# Substitutions in a minibinder against a zinc finger/helix-turn-helix protein

The target is a zinc finger/helix-turn-helix protein from Selenomonadaceae.

Target sequence: MWMIYRQQAGKKDMSRCAAEFISASLNSKKGWIMKRREVEEVVISCETGEKLRRDIKPMTLTYHGESITFDMPGWYSVDGKTGEHSREDMKCSDRALHILKARVEGLPLPTEIRSIRKKFQLTQEQAGTILGGGARAFQKYESGEVLPSRTMANLLLLLQEYPQGLEILRARRKELEKIG

Starting binder: MPELTPDELPDDLGNRILTVEPDPDDPRYALASMLVRHRDTGRFVQRRVQVDANDPDIPDRAFREANADQ

A model of the two together, with the target as the first chain:
């Protein structure tokens, strides 16, 4: 099941994370730029004293012998071999790591989770309430902020194979609301 | 509904292993390049730590040791 979705989703998503952030900033050329996305062009490394310039470079993460390469924003040395990253920059690496872990652990990717939710015509809030994890869980799964548990992944897989199971869960939730 | 388990993705101190290469000086070990938060600036910097070449789960211990050395 995941192979079909991964063939379409996995080809597009993580190598572009950093480019999306930087592209939005560059596209503001004709006027005022949103100041919250402004970053310094140059910083001095506290480790080396080197001058580092704002750029985007490929970075590779490793997990259990597997790897993923993605575009990582940061301040980089002239030769590109050293770099430093803000906490905001690290969000790109977080998403890359989550995708890599999902591949290794056999968990659904953020885009696969979104597709399943939309197929069942659930909002993110409804999915978290009916399927579990809480009202914000699917927002976090689909952004790559949080990996789903094995239990949630198995539930999603079962629902793909047995869609009528969703109606059981809807009925149970509706009954709990009457009691509560 | 199940609790979050220990295998949920951790905070910003998670497994940020960039590369793992054989240690050229000692084949029992590998050199892992990792990102570590710098205490003074709050920026993430690359550090290299020596890890057991045969232990696939050592990254968590290596990260803890690298952070403790600051």
């Amino acid at each position: 099941m995941w192979m079909i979705y991964r063939q379409q989703a996995g080809k597009k998503d993580m190598s572009r994370c950093a480019a999306e952030f930087i592209s939005a900033s560059l596209n503001s050329k004709k006027g005022w730029i949103m100041k919250r996305r402004e970053v310094e062009e140059v910083v001095i490394s506290c480790e080396t004293g080197e001058k580092l310039r704002r750029d985007i470079k490929p970075m590779t993460l490793t997990y259990h012998g597997e790897s993923i390469t993605f575009d990582m924003p940061g301040w980089y040395s002239v030769d590109g071999k050293t770099g430093e990253h803000s906490r905001e920059d690290m969000k790109c690496s977080d998403r890359a790591l989550h995708i890599l872990k999902a591949r290794v652990e056999g968990l659904p990717l953020p885009t696969e989770i979104r597709s399943i939710r939309k197929k069942f015509q659930l909002t993110q809030e409804q999915a978290g309430t009916i399927l579990g994890g809480g009202a914000r869980a699917f927002q976090k799964y689909e952004s790559g902020e949080v990996l789903p548990s094995r239990t949630m992944a198995n539930l999603l897989l079962l629902l793909q194979e047995y869609p009528q199971g969703l109606e059981i869960l809807r009925a149970r939730r509706k009954e709990l609301e009457k009691i509560g | 509904m199940p609790e979050l388990t220990p295998d949920e993705l951790p905070d910003d101190l998670g497994n940020r292993i960039l590369t793992v290469e054989p240690d050229p000086d000692d084949p029992r070990y590998a050199l892992a390049s990792m990102l570590v938060r710098h205490r003074d600036t709050g920026r993430f910097v690359q550090r290299r730590v020596q890890v057991d070449a045969n232990d696939p789960d050592i990254p968590d211990r290596a990260f803890r040791e690298a952070n403790a050395d600051q």

All structures and binding outcomes here are computed, not measured.

## R43Q

Binder R43 lies against target V43 and W75, hydrogen-bonds to the I44 backbone and forms a salt bridge with E84. Can neutral glutamine stand in? Predicted binding is about level, so the starting design remains the incumbent. The binder repositions and Q43 hydrogen-bonds to the target's S86 backbone, perhaps offsetting the lost contacts.

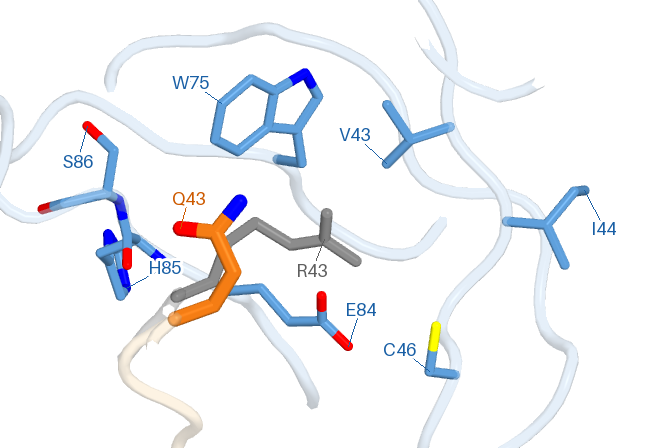
R43Q near target V43, W75, E84 and S86, with the old side chain gray, the new one orange and target residues blue. Each close-up shows one of several predicted models, with close polar atoms joined by dashes; the discussion ignores those that don't recur across predictions.

## E8K

Does reversing the charge of binder E8, a loop residue without lasting target contact, matter? The mutant outperforms in silico and becomes the incumbent. K8 makes no lasting contact either, so the effect seems indirect. In an altered pose, binder E3 meets target H64, while binder L18 reaches target L61 and replaces its neighbor I17 in backbone pairing with target T62.

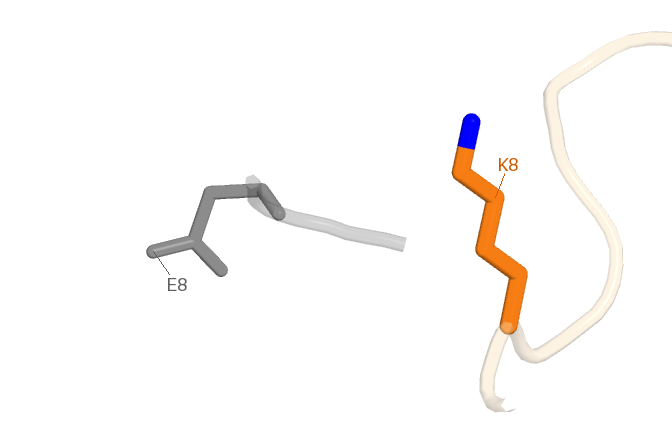
E8K, with the old binder overlaid on the new pose and no target residue close enough to draw.

## D11M

Binder D11 is another loop residue with no regular partner on the target. What does hydrophobic methionine do here? Predicted binding is weaker, and the incumbent stays. M11 only grazes target H98 and K101, probably too little to repay a rearrangement that separates binder E3 from H64 and L18 from L61.

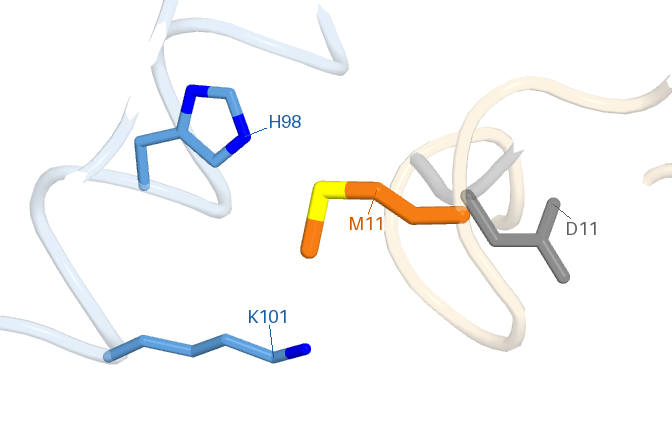
D11M beside target H98 and K101, with the old binder overlaid on the new pose.

## L18A and L35Q

On the binder's first strand, L18 touches target M59 and L61 and pairs with T62; on the second, L35 touches M59 and M90. What if one shrinks and the other turns polar? The mutant underperforms in silico and is dropped. The binder moves, leaving A18 brushing target L97 and Q35 retaining only M90. Lost hydrophobic packing and backbone pairing are plausible causes, though neither substitution is tested alone.

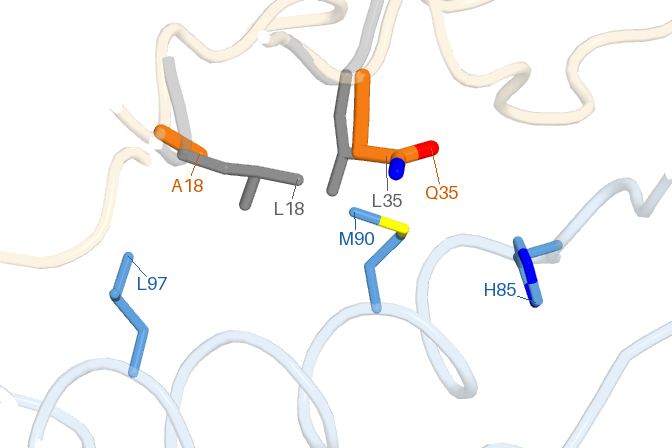
L18A and L35Q with target H85, M90 and L97, the old binder overlaid on the new pose.

## S33Y

How does a bulky tyrosine fare in place of binder S33, a second-strand residue that does not engage the target? Predicted binding is stronger, making this the incumbent. Y33 finds no consistent partner, but binder T19 gains a hydrogen bond to target T62. Tyrosine suits strands and may steady the binder's sheet.

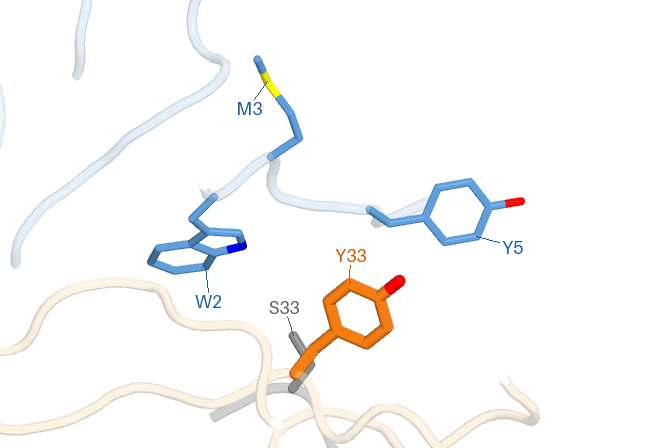
S33Y near target W2, M3 and Y5.

## R16E

Binder R16, on the first strand, contacts target L61, M90 and L97, hydrogen-bonds to S93 and forms a salt bridge with D94. What follows from making it acidic? It underperforms in silico, so arginine stays. E16 still reaches M90 and S93 but puts a negative charge beside D94. Repulsion and reduced packing likely outweigh new contacts near the target's N-terminus.

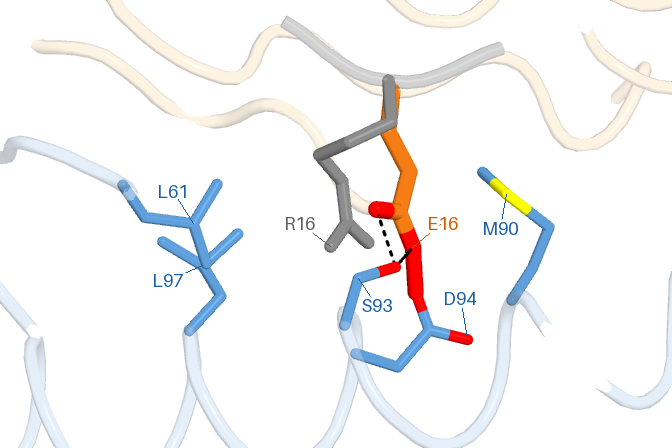
R16E among target L61, M90, S93, D94 and L97.

## R48V

Binder R48, on the third strand, has no firm hold on the target. Would compact valine change anything? The mutant ties in silico and is not adopted. The pose adjusts, but V48 merely skims target Y5, apparently adding little.

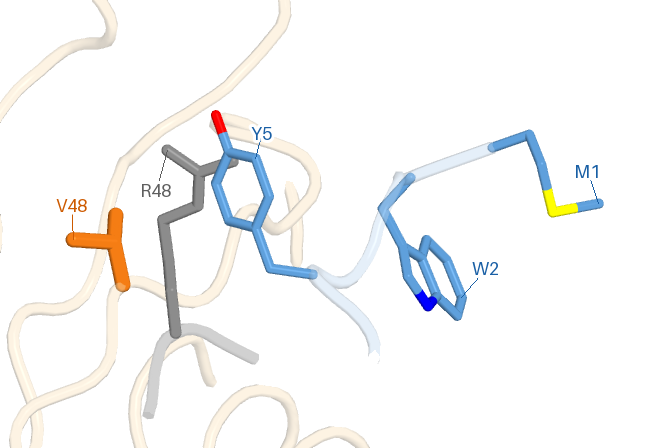
R48V near target M1, W2 and Y5.

## E3F and L35N

Binder loop residue E3 hydrogen-bonds to target H64, and L35 nestles against target M59, H85 and M90. What happens when the first becomes aromatic and the second polar? Predicted binding is far weaker, and both are discarded. F3 loses H64, N35 keeps only M90, and the displaced binder gives up the hydrogen bonds from L18 and T19 to target T62. Disruption of that strand pairing may explain the drop, but the blame cannot be divided.

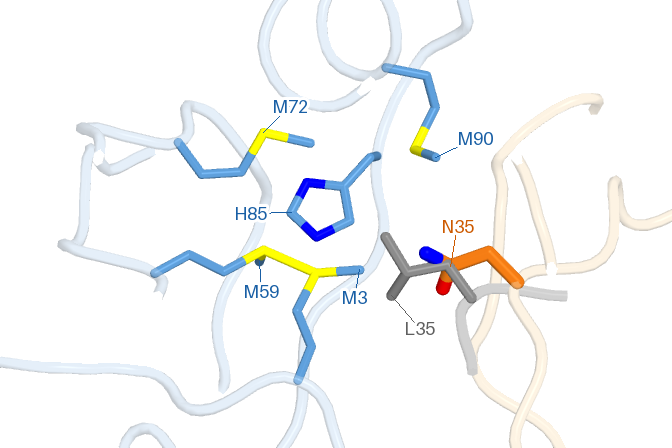
L35N with target M3, M59, M72, H85 and M90.

## L13R and R48V

Binder loop residue L13 hydrogen-bonds through its backbone to target R87, while R48 has no fixed partner. How do arginine at 13 and valine at 48 fare together? The pair outperforms in silico, and both enter the incumbent. R13 holds no target residue, V48 lightly brushes target W2 through Y5, and a changed pose brings binder L18 and Y33 against W2. Since R48V alone made no difference, the gain presumably needs L13R, by itself or in combination.

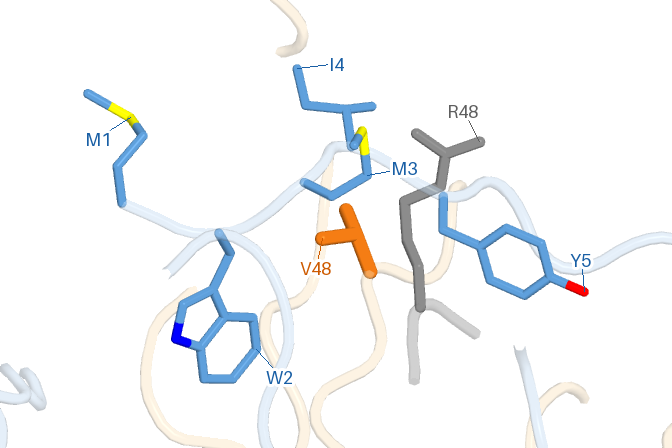
R48V beside target M1, W2, M3, I4 and Y5.

## D69N

Binder D69, in the helix, forms a salt bridge with target K12. Is its charge needed? Predicted binding is essentially unchanged, and the incumbent stands. N69 makes only glancing contact with target K11, K12 and D13, suggesting that the bridge contributes little.

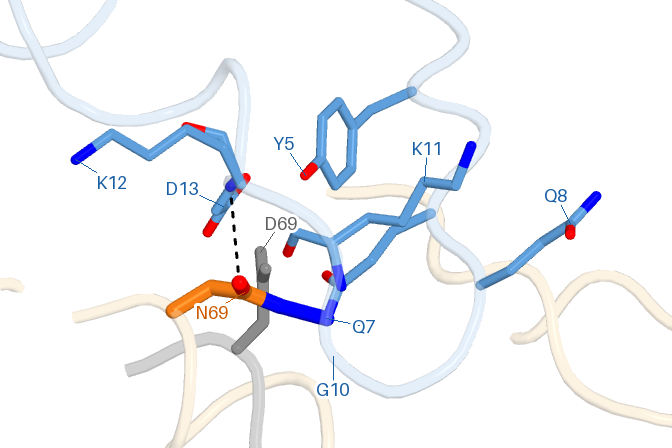
D69N near target K11, K12 and D13.

## M34I

Binder M34, on the second strand, just brushes target W2. What about branched isoleucine? The mutant underperforms in silico and is set aside. I34 brushes W2 too, and binder F44 even gains contact with target H85 and R87, so the contacts do not explain the result.

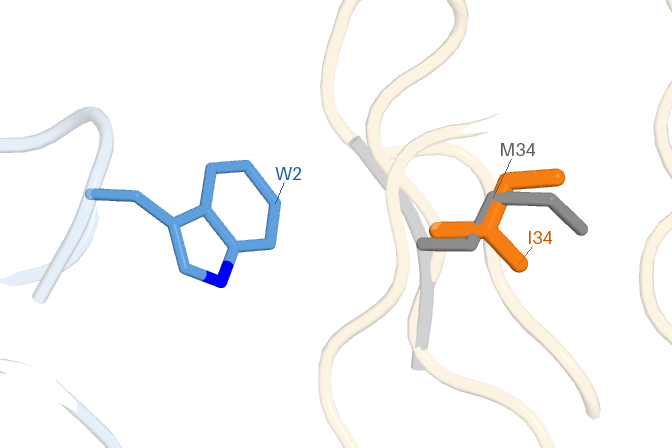
M34I beside target W2.

## Q46E

Binder Q46, on the third strand, touches target W2 and M59 and hydrogen-bonds to G83 and H85. Can this site take a negative charge? Predicted binding holds about even, and glutamine is retained. The binder resettles away from W2, but E46 preserves the backbone pairing with G83 and the bond to H85, which may be what counts.

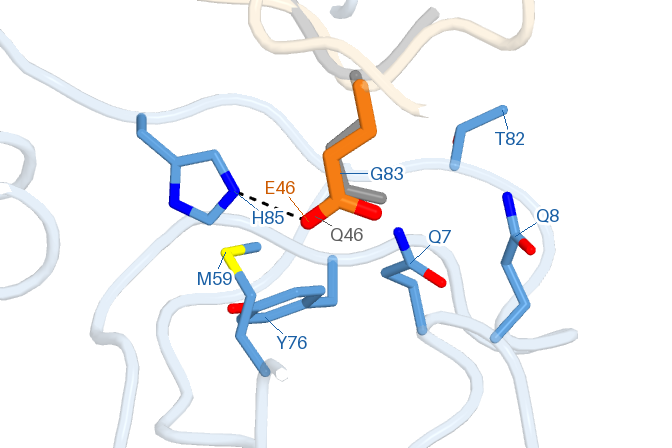
Q46E with target M59, Y76, G83 and H85.

## Y33T and F44G

Binder Y33 rests against target W2, while F44, on the third strand, covers target M90 and pairs with the H85 backbone. What comes of removing both rings? Predicted binding weakens, so both rings stay. G44 keeps the backbone bond, but both side-chain contacts vanish, and binder L18 slips off target W2 and L61. Lost packing or glycine's flexibility could be responsible; the substitutions are not separated.

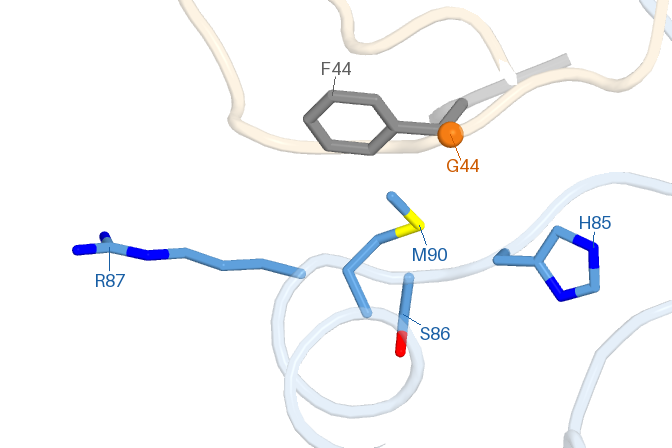
F44G with target H85, S86, R87 and M90.

## V48A

Binder V48 lightly touches target W2 through Y5. Does trimming it to alanine matter? The two are comparable in silico, and valine remains. A48 forms a backbone hydrogen bond with target M3, and side-chain size seems unimportant here.

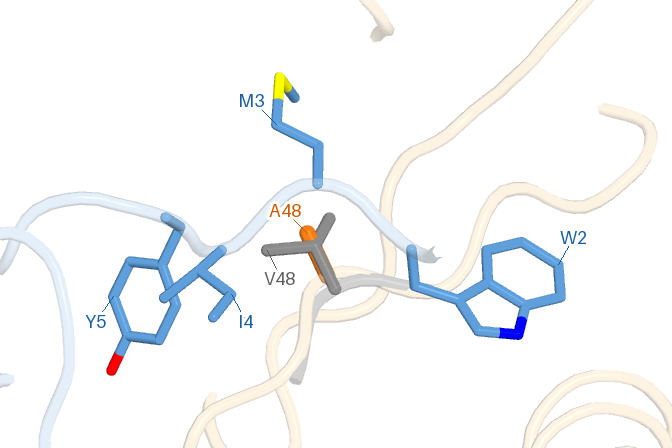
V48A beside target W2, M3, I4 and Y5.

## R47Q

Binder R47, on the third strand, forms a salt bridge with target E47. What does neutralizing it do? Predicted binding hardly moves, leaving the incumbent in place. Q47 only skirts E47, and the binder's contacts with target W2 thin out as it reorients, but binder H38 gains a hydrogen bond to E47, possibly compensating.

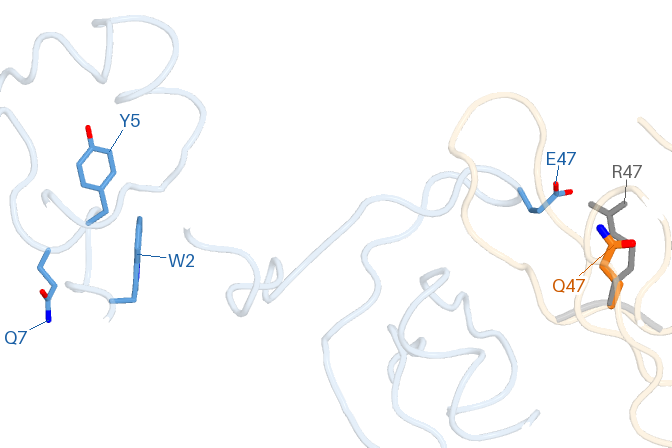
R47Q with target W2, Y5, Q7 and E47.

## What the target asks of a binder

The best design carries E8K, L13R, S33Y and R48V. Its predicted binding is far stronger than the starting design's, with a confidently modelled interface.

Final binder: MPELTPDKLPDDRGNRILTVEPDPDDPRYALAYMLVRHRDTGRFVQRVVQVDANDPDIPDRAFREANADQ

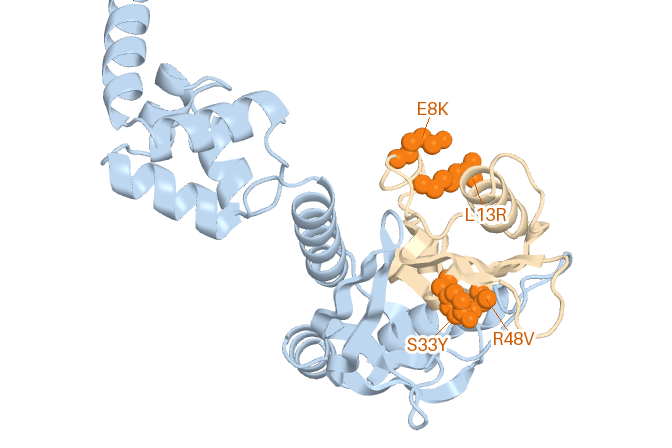
The final complex, with the target pale blue, the binder pale orange and side chains that differ from the start as orange spheres.

The predictions favor binder strands that pair with the target's backbone: L18 with T62, F44 with H85, and Q46 with G83. Around them, they favor large hydrophobic side chains at binder positions 18, 35 and 44, covering target M59, L61 and M90, although that evidence comes from double substitutions. Arginine is preferred at binder 16, facing target D94. Tyrosine at 33 and lysine at 8 appear to help indirectly, as may arginine at 13.

The salt bridges of binder R43, R47 and D69 each look dispensable in silico, and position 48 tolerates several side chains. The predictions argue against an acid facing target D94, shrinking the hydrophobic contacts or making them polar, and, for less evident reasons, methionine at binder 11 or isoleucine at 34.